Substitutions in a minibinder designed against a MaoC family dehydratase

The target is a MaoC family dehydratase from Actinomycetes.

Target sequence: MHLADQESAGHSMIDRAPVPTAFFGPVTRSMLSEYAQASGDNNPLHLSDSAAQLAGHREVIAQGMLSMAFVGRWVTSWCPLEELRSLNSRFTAPTPLGSRLRCEGYISSAHQGSVTVAYTVTIEKREVVTITGTVVVDSVALERFAGGRDRYPEICGSRTDVGDRGHADRTGTSTRHRLPEA

Starting binder sequence: MSVTVDVRDEELDDQVVARITVRREDGGIEINIEFIRPDPDKPLNVVDRDFAAALAKAIKKLA

Predicted structure:
């Protein structure tokens, strides 16, 4: 768990996501078709509106694995593969056609050797979470996170990254990001 | 209610490079991927056709 004694002058890193936010979509029928061909998953729930309607949906829904492919792209945008230890995803809601997705993550624990990033994938506008999960990476990855060195100096070197202007997470609340537990 | 599938690399004498566990839980499916021998020249690529096919196969086996 986290280091209370790193708190200092109130320039908190808590108001910033330590991991970049990513956006995907809108989910299209061609995406569903391309994924079905690539994976061999020809479940008609994803390809036929009639089948989807028999199962209680207005129209086809995305394969869960298509959404997980977006998560994989998100992870590799900030973590080289050699630092990636595991990826966990829990699917909590279907993803309708036309959805736009937002993937957000936060460091939930950090130790010598490993960092756990908790994340969610949310359907925008409706704000329904469709995936929750964790990514475990080598602790050297902290050197790339905005504010990571300020929050976890005993794990990584001291360096400020000011290139995160596209960071969408501005909560306006200044709190110390306390890593809960695992 | 879980299935584990090993992803193997034929060029590495069929050594396991990743392990996928798919678990059915209340309200949904959980997928866990452990990366055992990540290839730095191959990005993590759940959209890579071979990896996507292995994941879809594991999900089908769970049902």
């Amino acid at each position: 768990m986290h280091l209370a004694d790193q708190e200092s002058a109130g320039h908190s890193m808590i108001d910033r996501a330590p991991v970049p936010t990513a956006f995907f979509g809108p989910v299209t029928r061609s995406m569903l078709s391309e994924y079905a061909q690539a994976s061999g998953d020809n479940n008609p729930l994803h390809l036929s509106d009639s089948a989807a309607q028999l199962a209680g949906h207005r129209e086809v829904i995305a394969q869960g694995m298509l959404s997980m492919a977006f998560v994989g792209r998100w992870v590799t945008s900030w973590c080289p593969l050699e630092e990636l230890r595991s990826l966990n995803s829990r699917f909590t809601a279907p993803t309708p056609l036309g959805s736009r997705l937002r993937c957000e993550g936060y460091i939930s624990s950090a130790h010598q050797g490993s960092v756990t990033v908790a994340y969610t994938v949310t359907i925008e506008k409706r704000e329904v979470v469709t995936i929750t999960g964790t990514v475990v990476v080598d602790s050297v990855a902290l050197e790339r996170f905005a504010g990571g060195r300020d929050r976890y100096p005993e794990i990584c070197g001291s360096r400020t990254d000011v290139g995160d202007r596209g960071h969408a997470d501005r909560t306006g609340t200044s709190t110390r990001h306390r890593l809960p537990e695992a | 209610m879980s299935v584990t599938v090993d992803v193997r690399d034929e060029e590495l004498d069929d050594q396991v490079v990743a392990r996928i566990t798919v678990r059915r839980e209340d309200g949904g499916i959980e997928i866990n991927i452990e990366f055992i021998r990540p290839d730095p020249d191959k990005p993590l690529n759940v959209v890579d056709r071979d990896f996507a096919a292995a994941l879809a196969k594991a999900i089908k086996k769970l049902a």

All structures here are models, and every effect on binding is a prediction drawn from them, not a measurement.

Candidate 1 carries G28→D and I31→V, together predicted to be beneficial. Both lie on the binder's third strand, which pairs with a target strand. G28 only grazes target F91, whereas D28 lies against R90, F91 and T92 and forms a salt bridge with R90, as binder D26 now does too. The smaller V31 gives up target M65 but retains M68, F91 and the backbone hydrogen bond to S89. Charge pairing plausibly explains the gain, and this becomes the running best.

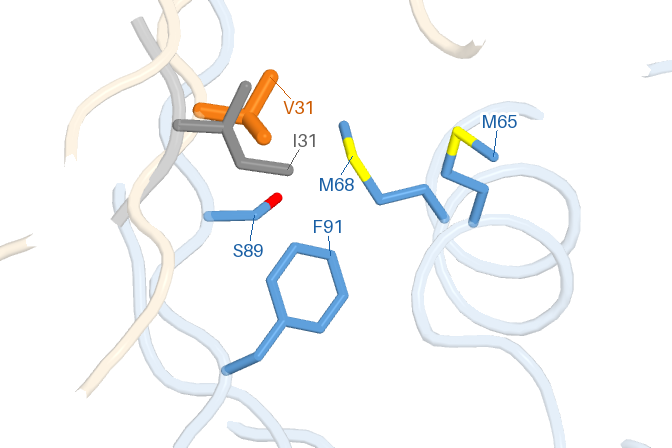
I31→V beside target M65, M68, S89 and F91, with the old side chain gray, the new one orange and target residues blue. Throughout, dashed lines are the polar contacts of just the one model drawn; some don't hold up in repeat predictions, and the text doesn't count them.

In candidate 2, I33→V with A56→K is predicted to be neutral. V33 preserves the backbone bond to target L87. On the binder's helix, A56 touches target S39 and M65, while K56 merely brushes G40 and D41, forming no salt bridge. Neither substitution is kept.

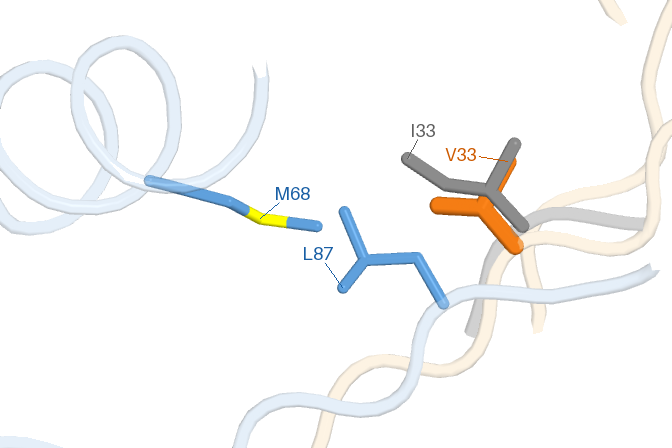
I33→V with target M68 and L87.

Candidate 3 pairs D48→M with L55→Y and is predicted to be beneficial. D48, on the helix, has no persistent partner, but M48 reaches target M68 and A69. Y55 keeps target M65 and loses M68. Replacing a charge with a flexible hydrophobic side chain beside this nonpolar patch is the likelier source of the gain. Both substitutions enter the running best.

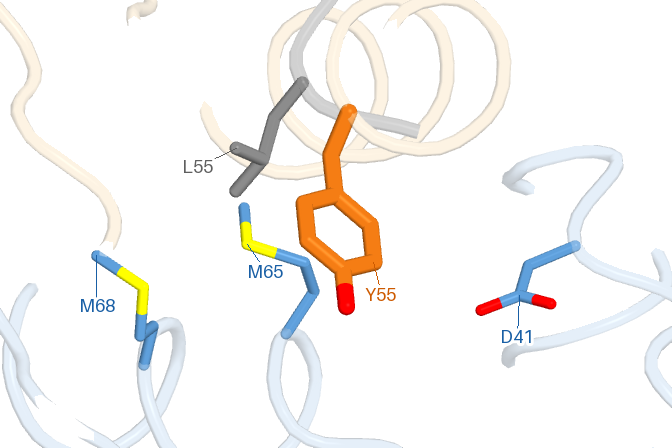
L55→Y with target D41, M65 and M68.

For candidate 4, V31→K and F35→H, the predicted effect is strongly deleterious. In the running best, these strand residues cover hydrophobic surface: V31 at target M68 and F91, and F35 along L84 to L87. The candidate cannot be placed reliably on the target, so its contacts are unknown. Burying a lysine at 31 would probably be costly. The pair is discarded.

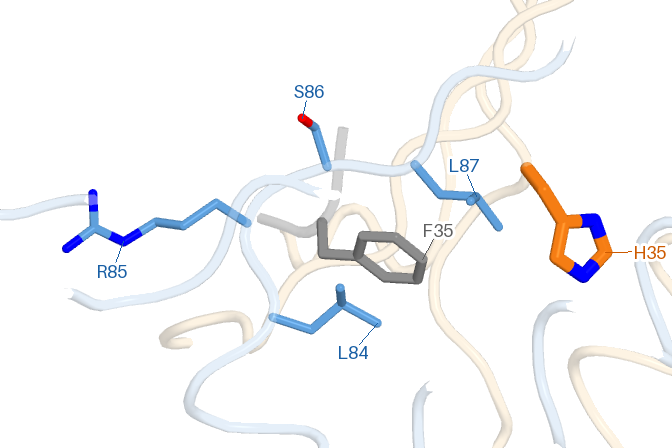
F35→H near target L84, R85, S86 and L87, with the variant superposed on the earlier pose.

Candidate 5 combines I29→M and F35→K, with a neutral predicted result. M29 preserves both the backbone bond and the side-chain contact with target F91. K35 loses the phenyl ring's packing but keeps the backbone bond to target R85, and binder I36 now engages L84 and R85, perhaps compensating. The running best stands.

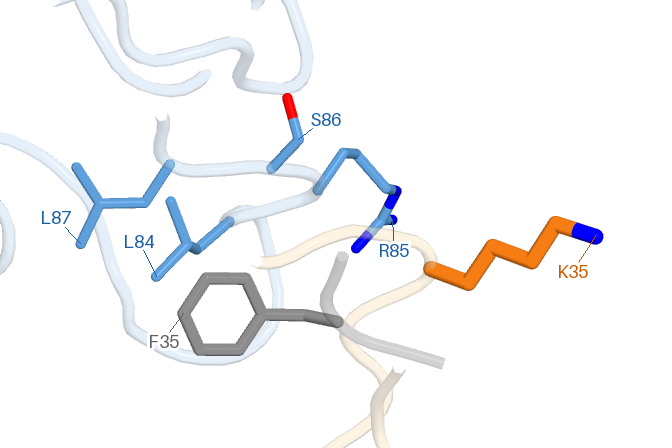
F35→K with target L84, R85, S86 and L87.

E34→H and F35→V, in candidate 6, are predicted to be deleterious. Strand position 34 only skims target R85 and S86 with either residue. V35 holds target L84 and R85 but no longer reaches S86 or L87. Lost packing alone is a weak explanation, since K35 loses more; removing an acid near R85 may also matter. Neither is retained.

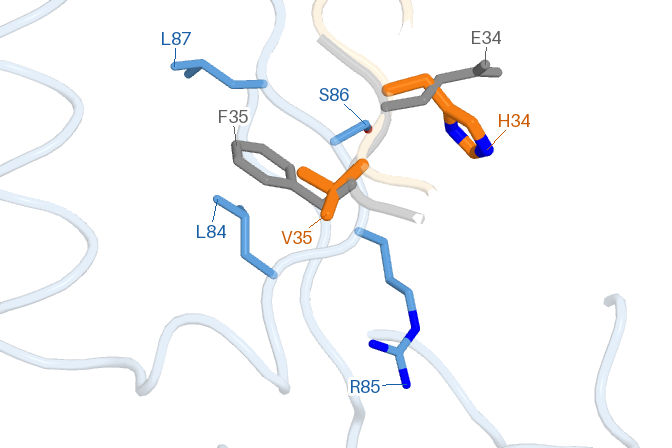
F35→V and E34→H with target L84, R85, S86 and L87.

Candidate 7 introduces E25→D and L44→R, a combination predicted to be neutral. D25, on the binder's second strand, adds packing and a salt bridge to the existing hydrogen bond with target R90. On the helix, L44 rests against target G72 and R73, whereas R44 only grazes T76. Gain and loss may cancel, and the running best is unchanged.

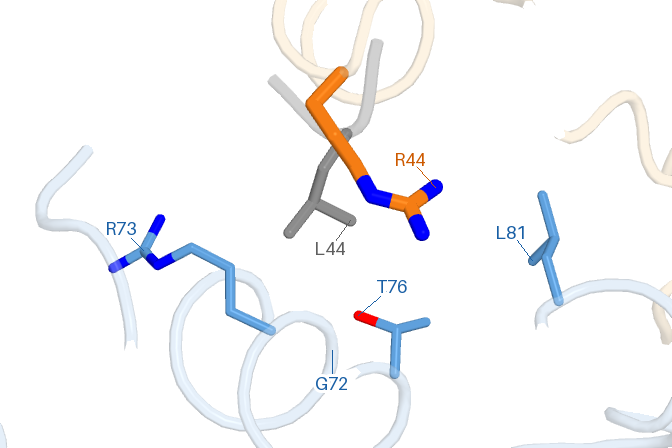
L44→R with target G72, R73, T76 and L81.

With R49→L and A56→R, candidate 8 is predicted to be beneficial. Leucine extends the contact at helix position 49 from target A38 to S39, a small-residue surface that may suit a nonpolar partner. A56 has no lasting contact in the running best, but R56 hydrogen-bonds to the target's S39 backbone and lies along G40 and the acidic D41. Either could be responsible, and both are carried forward.

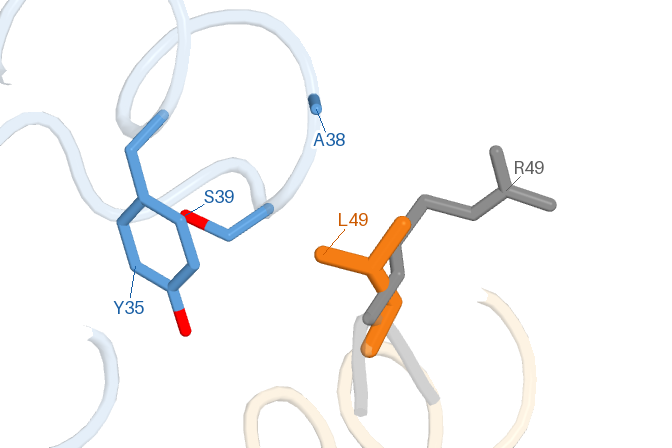
R49→L with target Y35, A38 and S39.

Candidate 9 makes I29→V and V31→I, and the prediction is neutral. V29 meets target F91 as isoleucine does. I31 adds contact with target M65, M68 and S89, and the binder shifts, without net benefit. Both positions appear to tolerate either branched hydrophobic residue. The running best stays.

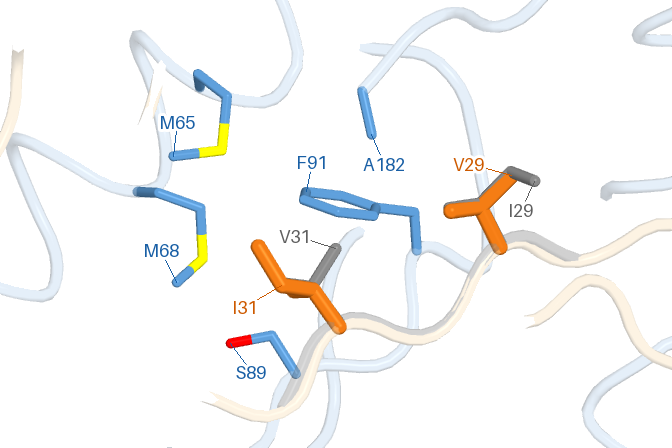
V31→I and I29→V with target M65, M68, S89 and F91, the old binder superposed on the new pose.

Candidate 10, bearing I29→F and V31→T, is predicted to be strongly deleterious. The backbone bonds survive, but neither new side chain rests against target F91, although T31 touches M68. Binder N32 also loses its hydrogen bond to target N88. A bulky ring and a polar hydroxyl seem poorly matched to the surface around F91, and the pair is dropped.

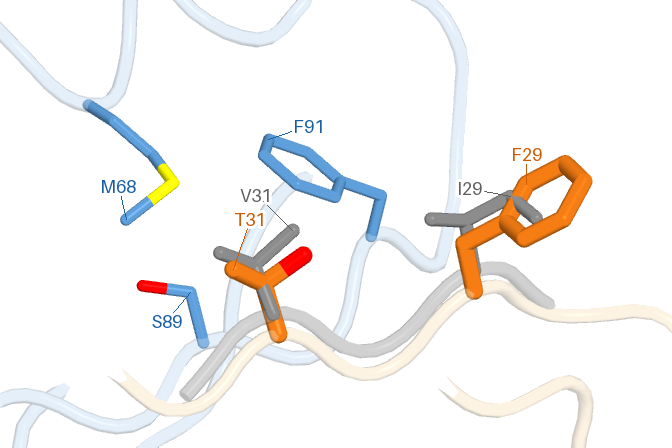
V31→T and I29→F with target M68, S89 and F91.

In candidate 11, D28→Q and F35→L are predicted to be neutral. Q28 exchanges the salt bridge with target R90 for a hydrogen bond, suggesting that an uncharged polar partner can serve. L35 retains target L81, L84 and R85 while losing S86 and L87. Neither is adopted.

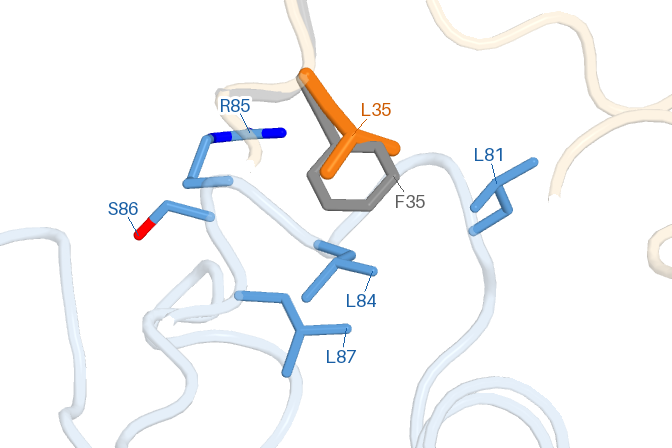
F35→L with target L81, L84, R85, S86 and L87.

The helix substitutions N45→K and A52→I make up candidate 12, which is predicted to be deleterious. Position 45 has no regular partner before or after. A52 touches target M65, and I52 adds Y35 and S39, but the binder moves and its E25 and D26 lose their bonds to target R90. The added bulk may displace the binder. The running best is retained.

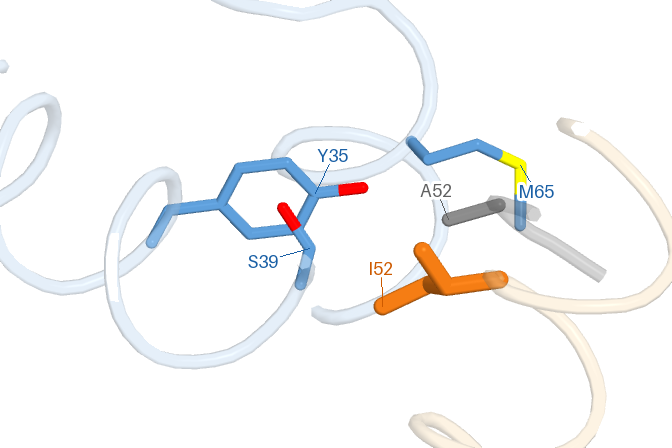
A52→I with target Y35, S39 and M65.

For candidate 13, P38→R and L44→Q, the prediction is deleterious. R38, in a binder loop, keeps proline's contacts with target L81 and E82 and adds a hydrogen bond to the L84 backbone. Q44 bonds to the target's G72 backbone and keeps T76, but loses packing against G72 and R73. The new bonds may not repay the loss of nonpolar contact and proline's rigidity. Both are set aside.

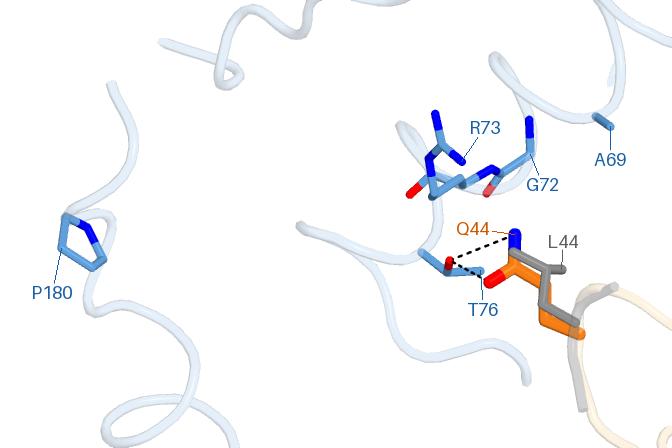
L44→Q with target A69, G72, R73 and T76.

Candidate 14 joins L44→I with F51→A and is predicted to be beneficial. I44 meets target G72, R73 and T76 just as leucine does, and helix position 51 only grazes M65 with either residue. The binder shifts, however, bringing its E30 against target R90, V31 against M65 and M48 against G72, while I33 loses packing with L87. Altered seating may explain the gain. This becomes the running best.

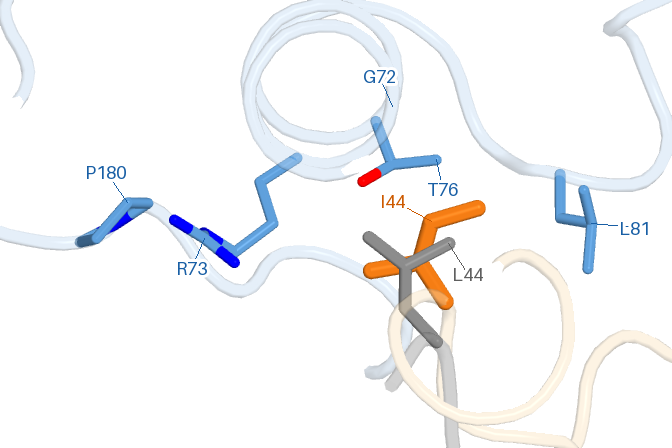
L44→I with target G72, R73, T76 and L81.

I44→P with L49→G, candidate 15, is predicted to be deleterious. P44 leaves target G72 and R73 for L81 and L84, keeping T76, as the binder moves. G49 loses leucine's contacts with target Y35, A38 and S39. Proline and glycine may also destabilize the helix. Neither is kept.

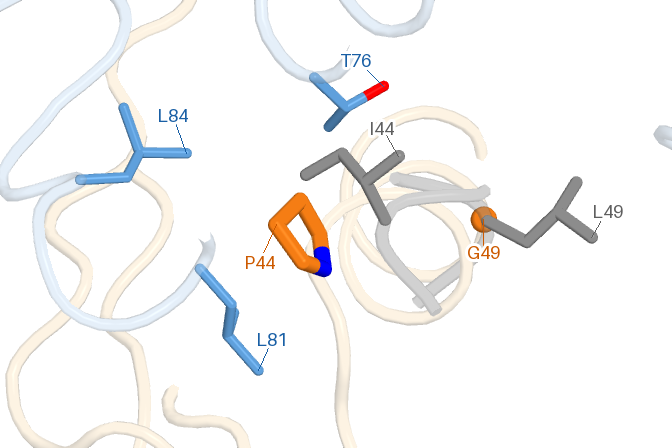
I44→P and L49→G with target T76, L81 and L84, the old binder superposed on the new pose.

Candidate 16 carries I44→L and R56→Y, with a strongly deleterious predicted effect. L44 keeps target G72 and T76 but loses R73. Y56 trades target G40 for N43 and still touches D41, now without a complementary charge. Because leucine serves at 44 in earlier designs, tyrosine is the likelier cause, though this is not tested alone. The running best stands.

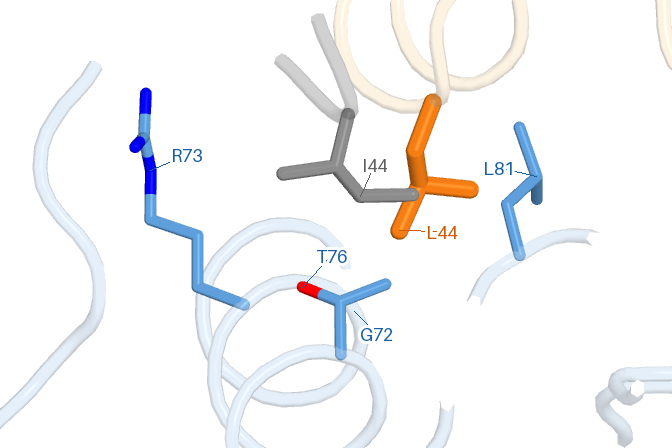
I44→L with target G72, R73, T76 and L81.

In candidate 17, N32→I and I44→P are predicted to be strongly deleterious. I32, on the pairing strand, touches target N88 but cannot form asparagine's side-chain hydrogen bond. P44 again abandons target G72 and R73, and binder V31 and F35 lose some packing. Both the missing bond and the proline probably contribute, and the pair is discarded.

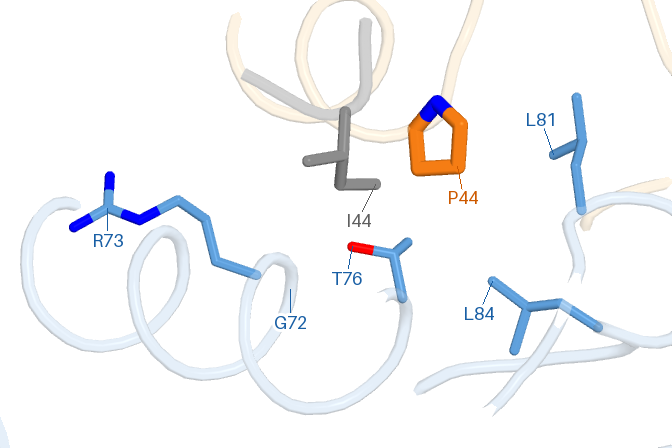
I44→P with target G72, R73, T76, L81 and L84.

Candidate 18 combines E34→R and F35→Y and is predicted to be deleterious. R34, like glutamate, only skims target R85 and S86. Binder Y35 loses target S86 and L87, but so does L35 in a neutral candidate, so contacts do not explain the result. Repulsion between R34 and target R85 is one possibility. Neither is adopted.

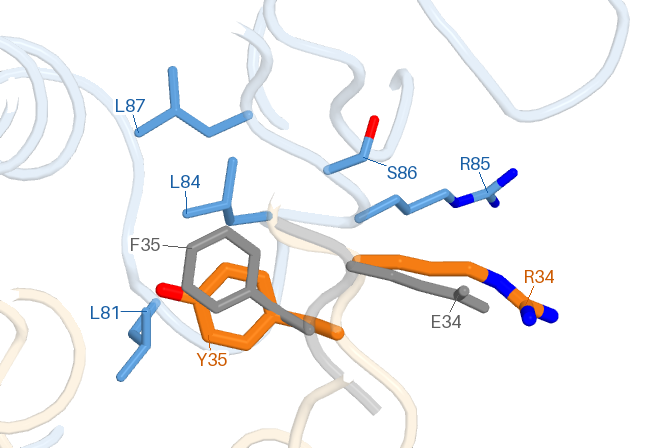
F35→Y and E34→R with target L81, L84, R85, S86 and L87.

The best design overall is candidate 14, predicted to bind far better than the start, with a confidently modeled interface. It carries G28→D, I31→V, L44→I, D48→M, R49→L, F51→A, L55→Y and A56→R.

Final binder sequence: MSVTVDVRDEELDDQVVARITVRREDGDIEVNIEFIRPDPDKPINVVMLDAAAAYRKAIKKLA

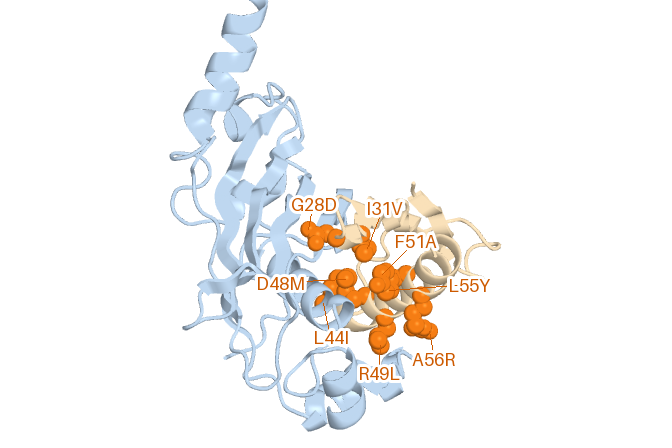
The final complex, with the target pale blue, the binder pale orange and side chains that differ from the start as orange spheres.

The predictions favor a binder strand that pairs through positions 29, 31, 33 and 35 with target F91, S89, L87 and R85. They favor aliphatic side chains at binder 29 and 31, hydrogen-bonding N32 opposite target N88, and acidic or polar residues at 25, 26 and 28 around target R90. At binder 35, phenylalanine makes the broadest contact, though leucine and lysine appear tolerated.

On the binder's helix, they favor I44 against target G72, R73 and T76, M48 against M68 and A69, L49 against Y35, A38 and S39, a small residue at 52 and Y55 beside M65, and R56 by G40 and D41. They disfavor lysine or threonine at binder 31, phenylalanine at 29, isoleucine at 32 or 52, histidine or arginine at 34, proline at 44, glycine at 49 and tyrosine at 56. Because every substitution is made with a partner, these single-position preferences remain inferences.